Scientist: How does a nanobody grip a surface that mixes positive charges, negative charges and greasy side chains? That is the problem at this site on a DUF5643 domain-containing protein from Clostridium.

The target is: MLKIDTKEIKLNNSFTLENGEKIILEKYTSNALGQNIFCRVENYNKNESYDIALRGTDDLGNKVGFFMKRSSKDSMVLRYSNIDRNLDENAKELILTPYAVKFPEQGGKLSNDFEQVGEEFKISLE

The starting nanobody is: QVQLQESGGGLVQPGGSLRLSCAASGTPFSRIETGWYRQAPGKERELVASITSGGIIEYAESVEGRFTISRDNVKNTLYLQMNSLKPEDTAMYYCRDWFTSSWGQGTQVTVSS

Structure prediction before any mutation:
């Protein structure tokens, strides 16, 4: 198994969705494959699910965003994505606000009308 | 604005193949991360495959070796070639643009004998 050098930063930010689910950010990782935020989910509600995004800027003024790439009943992975660019390697802080939109219960047409669901918070990248 | 339209779903027997397409307007797929999700009845939506602007590809473990994601930058179209289909692959399949957090409308794939 090849070793991939991974920067890990412990996190403890959280926010709570309208359905009562609490999303707790536990770890930021950065390596050659990209940047991810790993989250734990408390109070899982199988009847109402949400798409989630974190949006904001870094301390250099660049626009940044993380989107929900994977989820399960107790965990979630939010992945960094931006047009044509990686997260700036000189960024030392992320300033992020959580947004969400409810998925339809039975599938079908999905909404892209994300609404803010929590207060702005900061993540130190040291 | 990005608008996404999936097509290519249908009914197929186990062991069969389908090719899904996702046509996009707006931002070129070559410049953004995008991919395919699926949602089966009663289950959460799951990532099937993704491709970054630089061409780095990921697959869900359950489909690796059977499904192939690709894109055509001239047609601005994302594809999912699905081979060796199984009943558990039955789901609504969605493409997604992770720059604008946009979703397509979905295309149904049904695998049954």
């Amino acid at each position: 198994m090849l070793k991939i050098d991974t920067k890990e930063i412990k996190l403890n930010n959280s926010f709570t969705l309208e359905n009562g689910e609490k999303i707790i950010l536990e770890k930021y990782t950065s390596n050659a494959l990209g940047q991810n935020i790993f989250c734990r989910v408390e109070n899982y509600n199988k009847n109402e699910s949400y798409d989630i995004a974190l949006r904001g800027t870094d301390d250099l003024g660049n626009k940044v965003g993380f989107f929900m790439k994977r989820s399960s009943k107790d965990s979630m992975v939010l992945r960094y994505s931006n047009i044509d660019r990686n997260l700036d390697e000189n960024a030392k802080e992320l300033i992020l606000t959580p947004y969400a939109v409810k998925f339809p219960e039975q599938g079908g047409k999905l909404s892209n009308d994300f609404e803010q669901v929590g207060e702005e918070f900061k993540i130190s990248l040291e | 604005q990005v608008q996404l339209q999936e097509s290519g779903g249908g009914l197929v027997q186990p062991g069969g193949s389908l090719r899904l397409s996702c046509a996009a307007s707006g931002t070129p797929f070559s410049r953004i991360e995008t991919g395919w999700y699926r949602q089966a009845p009663g289950k959460e939506r799951e990532l099937v495959a993704s491709i970054t602007s630089g061409g780095i590809i990921e697959y869900a473990e359950s489909v690796e070796g059977r499904f192939t994601i690709s894109r055509d930058n001239v047609k601005n179209t994302l594809y999912l070639q699905m081979n060796s289909l199984k009943p558990e692959d039955t789901a609504m399949y969605y493409c997604r643009d992770w720059f604008t957090s946009s979703w397509g409308q979905g295309t149904q794939v049904t695998v049954s004998s």

Colleague: The target offers basic K69, R70 and R79, acidic D51 and D84, and hydrophobic F67, I83, F103 and F114. Numbering runs sequentially along each chain, without an antibody scheme. All structures and binding effects here are computed, not measured.

Scientist: Take R to E at position 96 and S to I at position 102, both in CDR3.

Colleague: Predicted binding is far weaker, with no reliable bound structure. The binder's R96 forms a salt bridge with target D51 and a hydrogen bond to the M68 backbone, while S102 only grazes target N112. Setting an acid against D51 is the likelier problem.

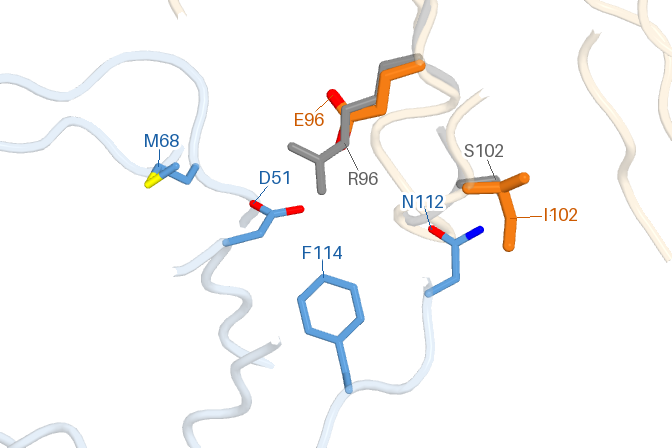
R to E at position 96 and S to I at position 102, overlaid on the earlier pose near D51, M68 and N112, with old side chains gray, new ones orange and target residues blue. Here and below, any dashes link polar atoms that lie close in one sampled model; some don't hold up in repeat predictions, and the text doesn't count them.

Scientist: What about I to V at position 32, in CDR1, and F to W at position 99, in CDR3?

Colleague: Predicted binding is essentially unchanged, so the starting design remains the current lead. Valine still meets target I83. Tryptophan keeps phenylalanine's contacts with N82 and I83 and also reaches K63, without evident benefit.

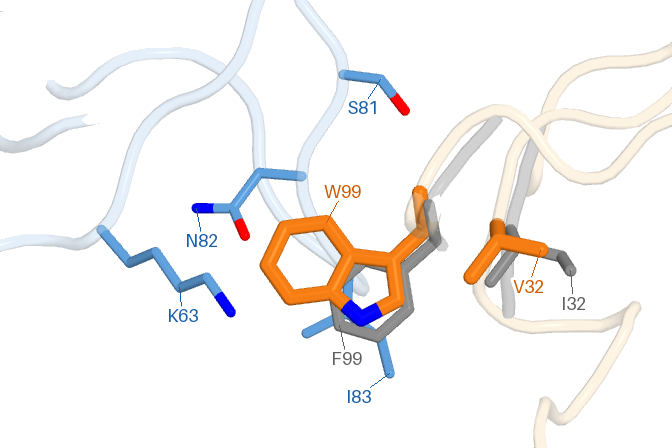
F to W at position 99 and I to V at position 32, beside target K63, N82 and I83.

Scientist: And E to I at position 33, S to A at position 50 and E to D at position 58?

Colleague: That candidate is much less likely to bind, by the model, and has no dependable placement. In the current lead, these CDR1 and CDR2 residues surround target K69: E33 pairs with it and R79, S50 hydrogen-bonds to it, and E58 pairs with it and R70. Removing polar groups and shortening an acid probably dismantles that network.

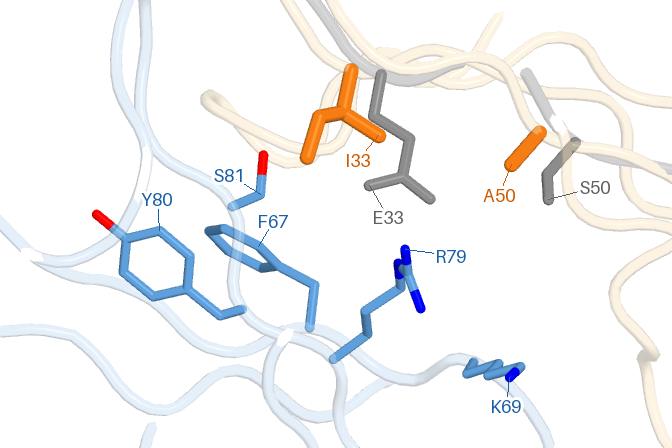
E to I at position 33 and S to A at position 50, near target K69 and R79.

Scientist: How do F to D at position 99 and S to W at position 101 fare?

Colleague: They are expected to hurt badly, leaving the complex uncertain. Aspartate puts a charge where a ring covers target I83, and tryptophan may crowd the spot where CDR3's small S101 meets target F114.

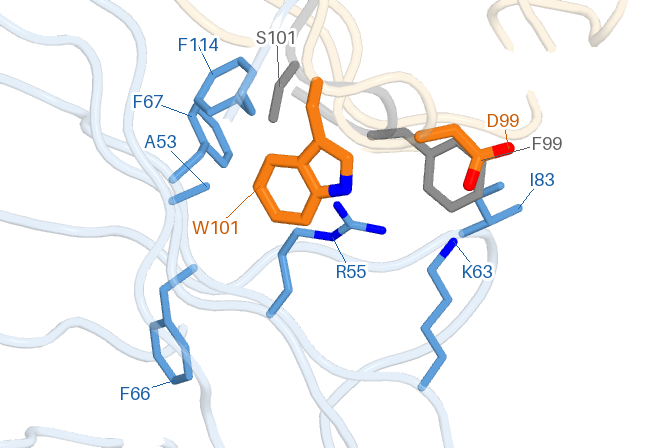
S to W at position 101 and F to D at position 99, near target F67, I83 and F114.

Scientist: Consider R to H at position 31, R to K at position 96 and W to I at position 98.

Colleague: Together they are predicted to diminish binding. Lysine preserves the bonds to target D51 and M68. But in CDR1, histidine loses R31's salt bridge and backbone hydrogen bond with target D84 and only brushes I83. In CDR3, isoleucine scarcely reaches target F67 and K69, which W98 rests against. Those losses seem the likelier causes.

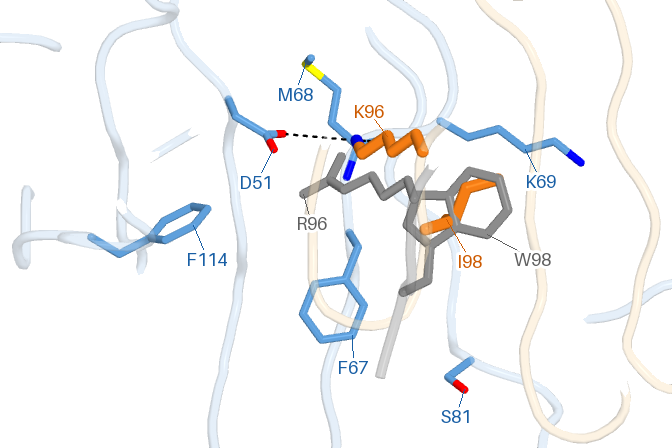
R to K at position 96 and W to I at position 98, with target D51, F67, M68 and K69.

Scientist: What follows from S to H at position 50 with F to W at position 99?

Colleague: This is expected to be a far weaker binder, with no settled orientation. Since W99 is tolerated alongside V32, suspicion falls on histidine, whose ring may not fit where serine bonds to target K69.

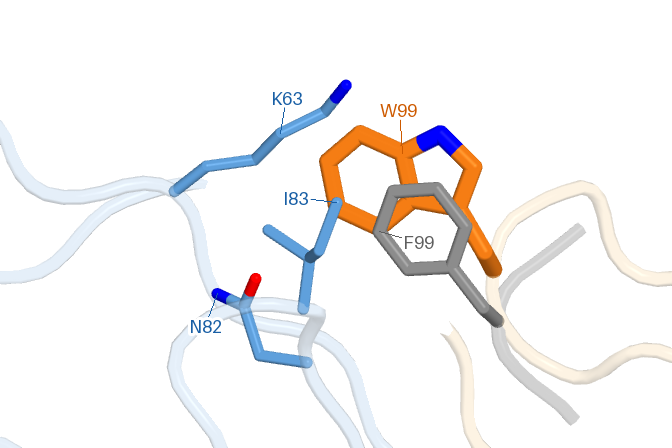
F to W at position 99, beside target K63, N82 and I83.

Scientist: And T to N at position 34 with W to F at position 98?

Colleague: Predicted binding is stronger, and both replacements enter the current lead. Phenylalanine keeps the contact with target F67, gives up K69 and adds a backbone hydrogen bond to S81. The smaller ring may sit better, but CDR1's position 34 could contribute indirectly, despite making no lasting target contact before or after.

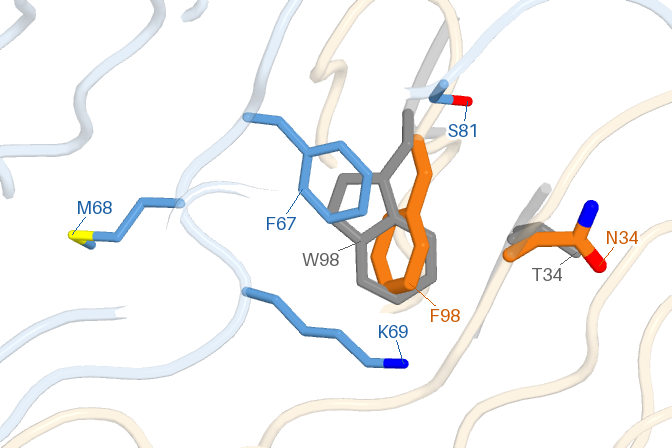
W to F at position 98 and T to N at position 34, near target F67, K69 and S81.

Scientist: From there, how about F to L at position 98, F to Y at position 99 and S to G at position 101?

Colleague: The combination is expected to hurt. Leucine only skims target F67 and S81. Glycine loses the F114 contact and a hydrogen bond that S101 makes to D51 in the current lead. Tyrosine keeps target N82 and I83 and adds S81, so I suspect the smaller side chains.

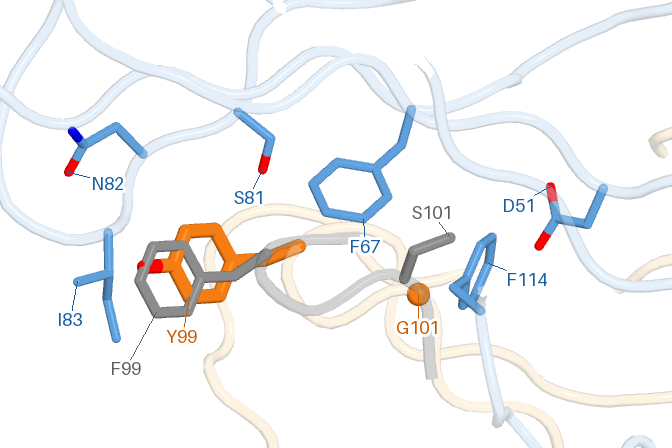
F to Y at position 99 and S to G at position 101, near target D51, I83 and F114.

Scientist: What of S to T at position 53, in CDR2, and R to P at position 96?

Colleague: Binding becomes much less likely, by the model, and no convincing complex emerges. S53 hardly reaches target D84. Proline, however, cannot supply arginine's bonds to D51 and M68, and may distort CDR3.

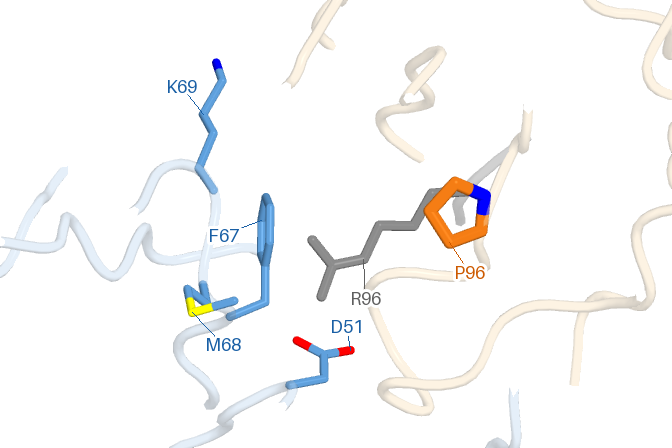
R to P at position 96, overlaid on the earlier pose beside target D51 and M68.

Scientist: Take F to S at position 98 with F to W at position 99.

Colleague: Predicted binding is much weaker, and the arrangement is unresolved. Position 99 stays aromatic, so the likelier cost is stripping away the ring that lies against target F67.

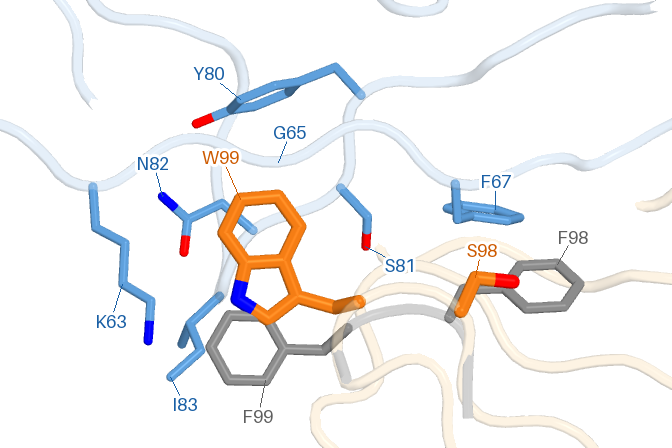
F to W at position 99 and F to S at position 98, overlaid on the earlier pose near target F67 and I83.

Scientist: And E to D at position 33, R to G at position 96 and F to A at position 99?

Colleague: They are predicted to diminish binding sharply, with no trustworthy fit. Aspartate may fall short of target K69 and R79, glycine offers D51 no charge, and alanine covers little of I83. Any could be responsible.

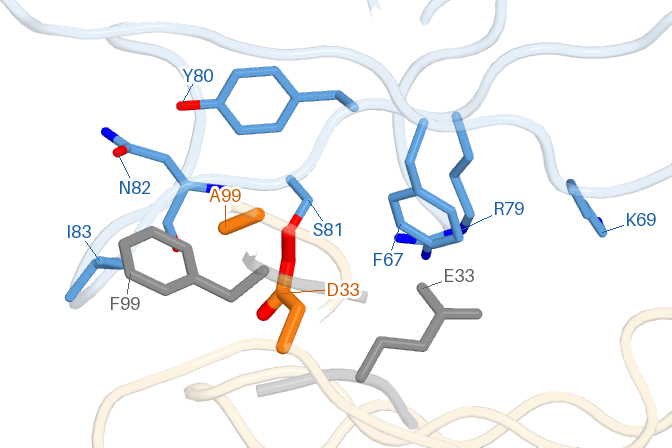
E to D at position 33 and F to A at position 99, near target K69, R79 and I83.

Scientist: How about S to G at position 53 and R to I at position 96?

Colleague: A far weaker binder is expected, without a clear docking position. S53 has little contact to lose, whereas isoleucine would leave target D51 without its salt bridge, which probably matters more.

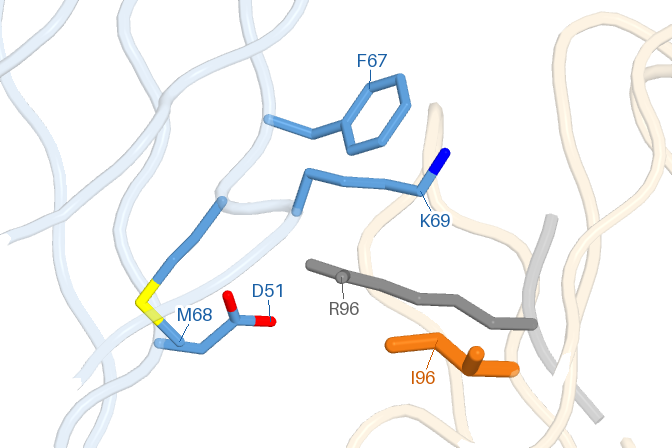
R to I at position 96, beside target D51 and M68.

Scientist: Consider P to N at position 28, I to T at position 57 and F to Y at position 99.

Colleague: These are predicted to boost binding greatly, and all join the current lead. Position 28 in CDR1 and position 57 in CDR2 make no persistent target contact in either form. Tyrosine meets target N82 and I83 as phenylalanine does, and the binder's framework R45 gains a hydrogen bond to the target's G108 backbone. These contacts don't explain so large a gain or single out a replacement.

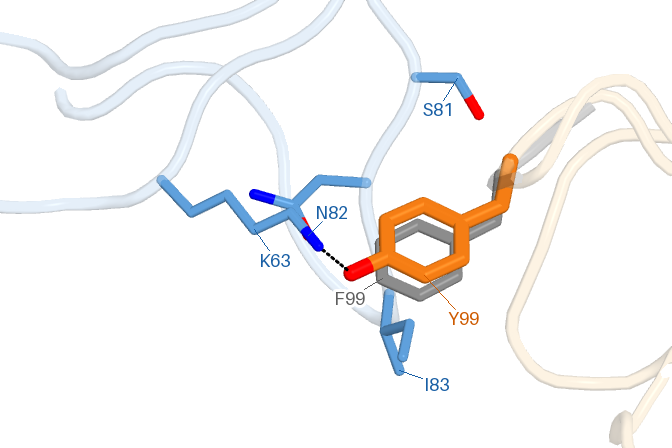
F to Y at position 99, beside target S81, N82 and I83.

Scientist: What about R to L at position 31, E to F at position 33 and R to S at position 96?

Colleague: That candidate is far less likely to bind, by the model, which cannot place it with assurance. Each replacement removes a charge paired with the target: R31 with D84, E33 with K69 and R79, and R96 with D51. Neutral side chains presumably cannot compensate.

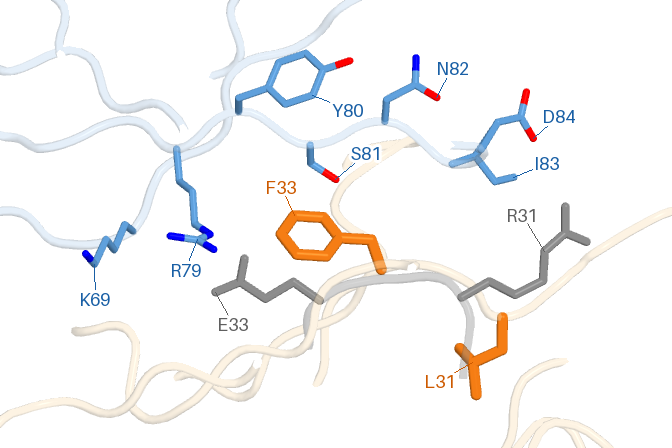
E to F at position 33 and R to L at position 31, near target K69, R79 and D84.

Scientist: And I to V at position 32 with S to A at position 101?

Colleague: Predicted binding stays about level, so the current lead stands. Valine retains target I83 and alanine retains F114, though the binder's Q105 loses touch with target K109. Serine's hydroxyl seems dispensable in this design.

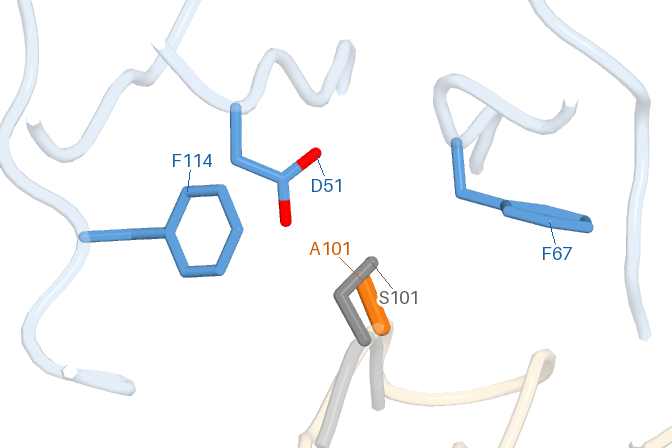
S to A at position 101, near target D51, F67 and F114.

Scientist: How do S to Q at position 50, E to D at position 58 and Y to A at position 99 fare?

Colleague: They are expected to hurt severely, and the binding geometry becomes doubtful. Glutamine may crowd target K69, aspartate may not reach K69 and R70, and alanine removes the ring against N82 and I83.

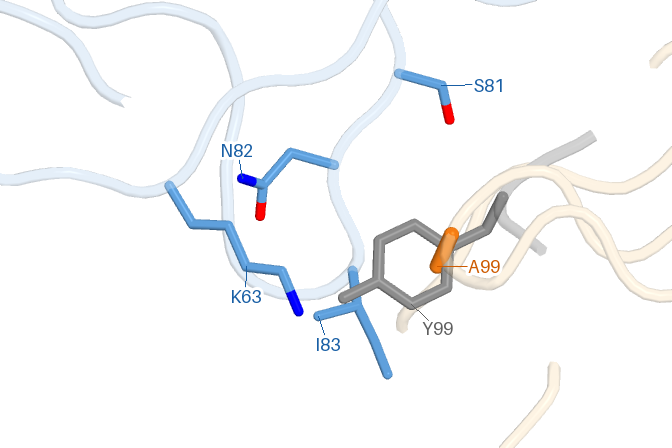
Y to A at position 99, beside target N82 and I83.

Scientist: So which design comes out best?

Colleague: The one carrying N28, N34, T57, F98 and Y99. Its predicted binding is far stronger than the starting design's, with a confidently modelled interface.

Its sequence is: QVQLQESGGGLVQPGGSLRLSCAASGTNFSRIENGWYRQAPGKERELVASITSGGITEYAESVEGRFTISRDNVKNTLYLQMNSLKPEDTAMYYCRDFYTSSWGQGTQVTVSS

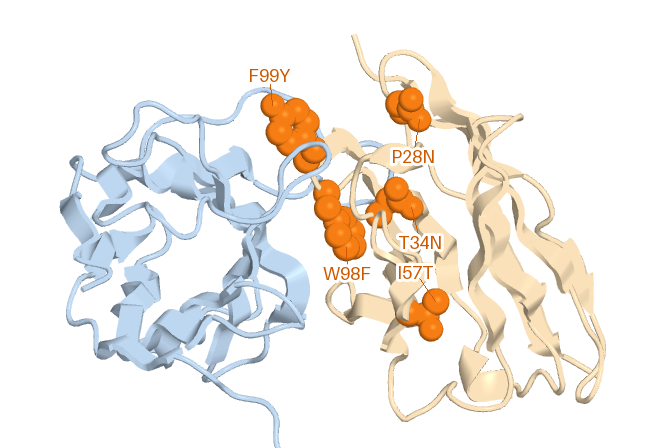
The final complex, target pale blue and binder pale orange, with side chains that differ from the start as orange spheres.

Scientist: What does this target want from a binder?

Colleague: The predictions favor matched charges flanking an aromatic patch. That means R96 facing target D51, R31 facing D84, and E33, S50 and E58 around the basic cluster of K69, R70 and R79. They favor phenylalanine at 98 against target F67, an aromatic at 99 against N82 and I83, isoleucine or valine at 32, and serine or alanine at 101 beside F114. The binder's framework Y37, E44, R45, L47, Y94 and W103 add contacts, though none is varied.

Because replacements come in groups, individual effects remain inferences. Still, the predictions disfavor removing or reversing the paired charges, shortening the glutamates, enlarging position 50 or 101, and losing either ring at 98 or 99.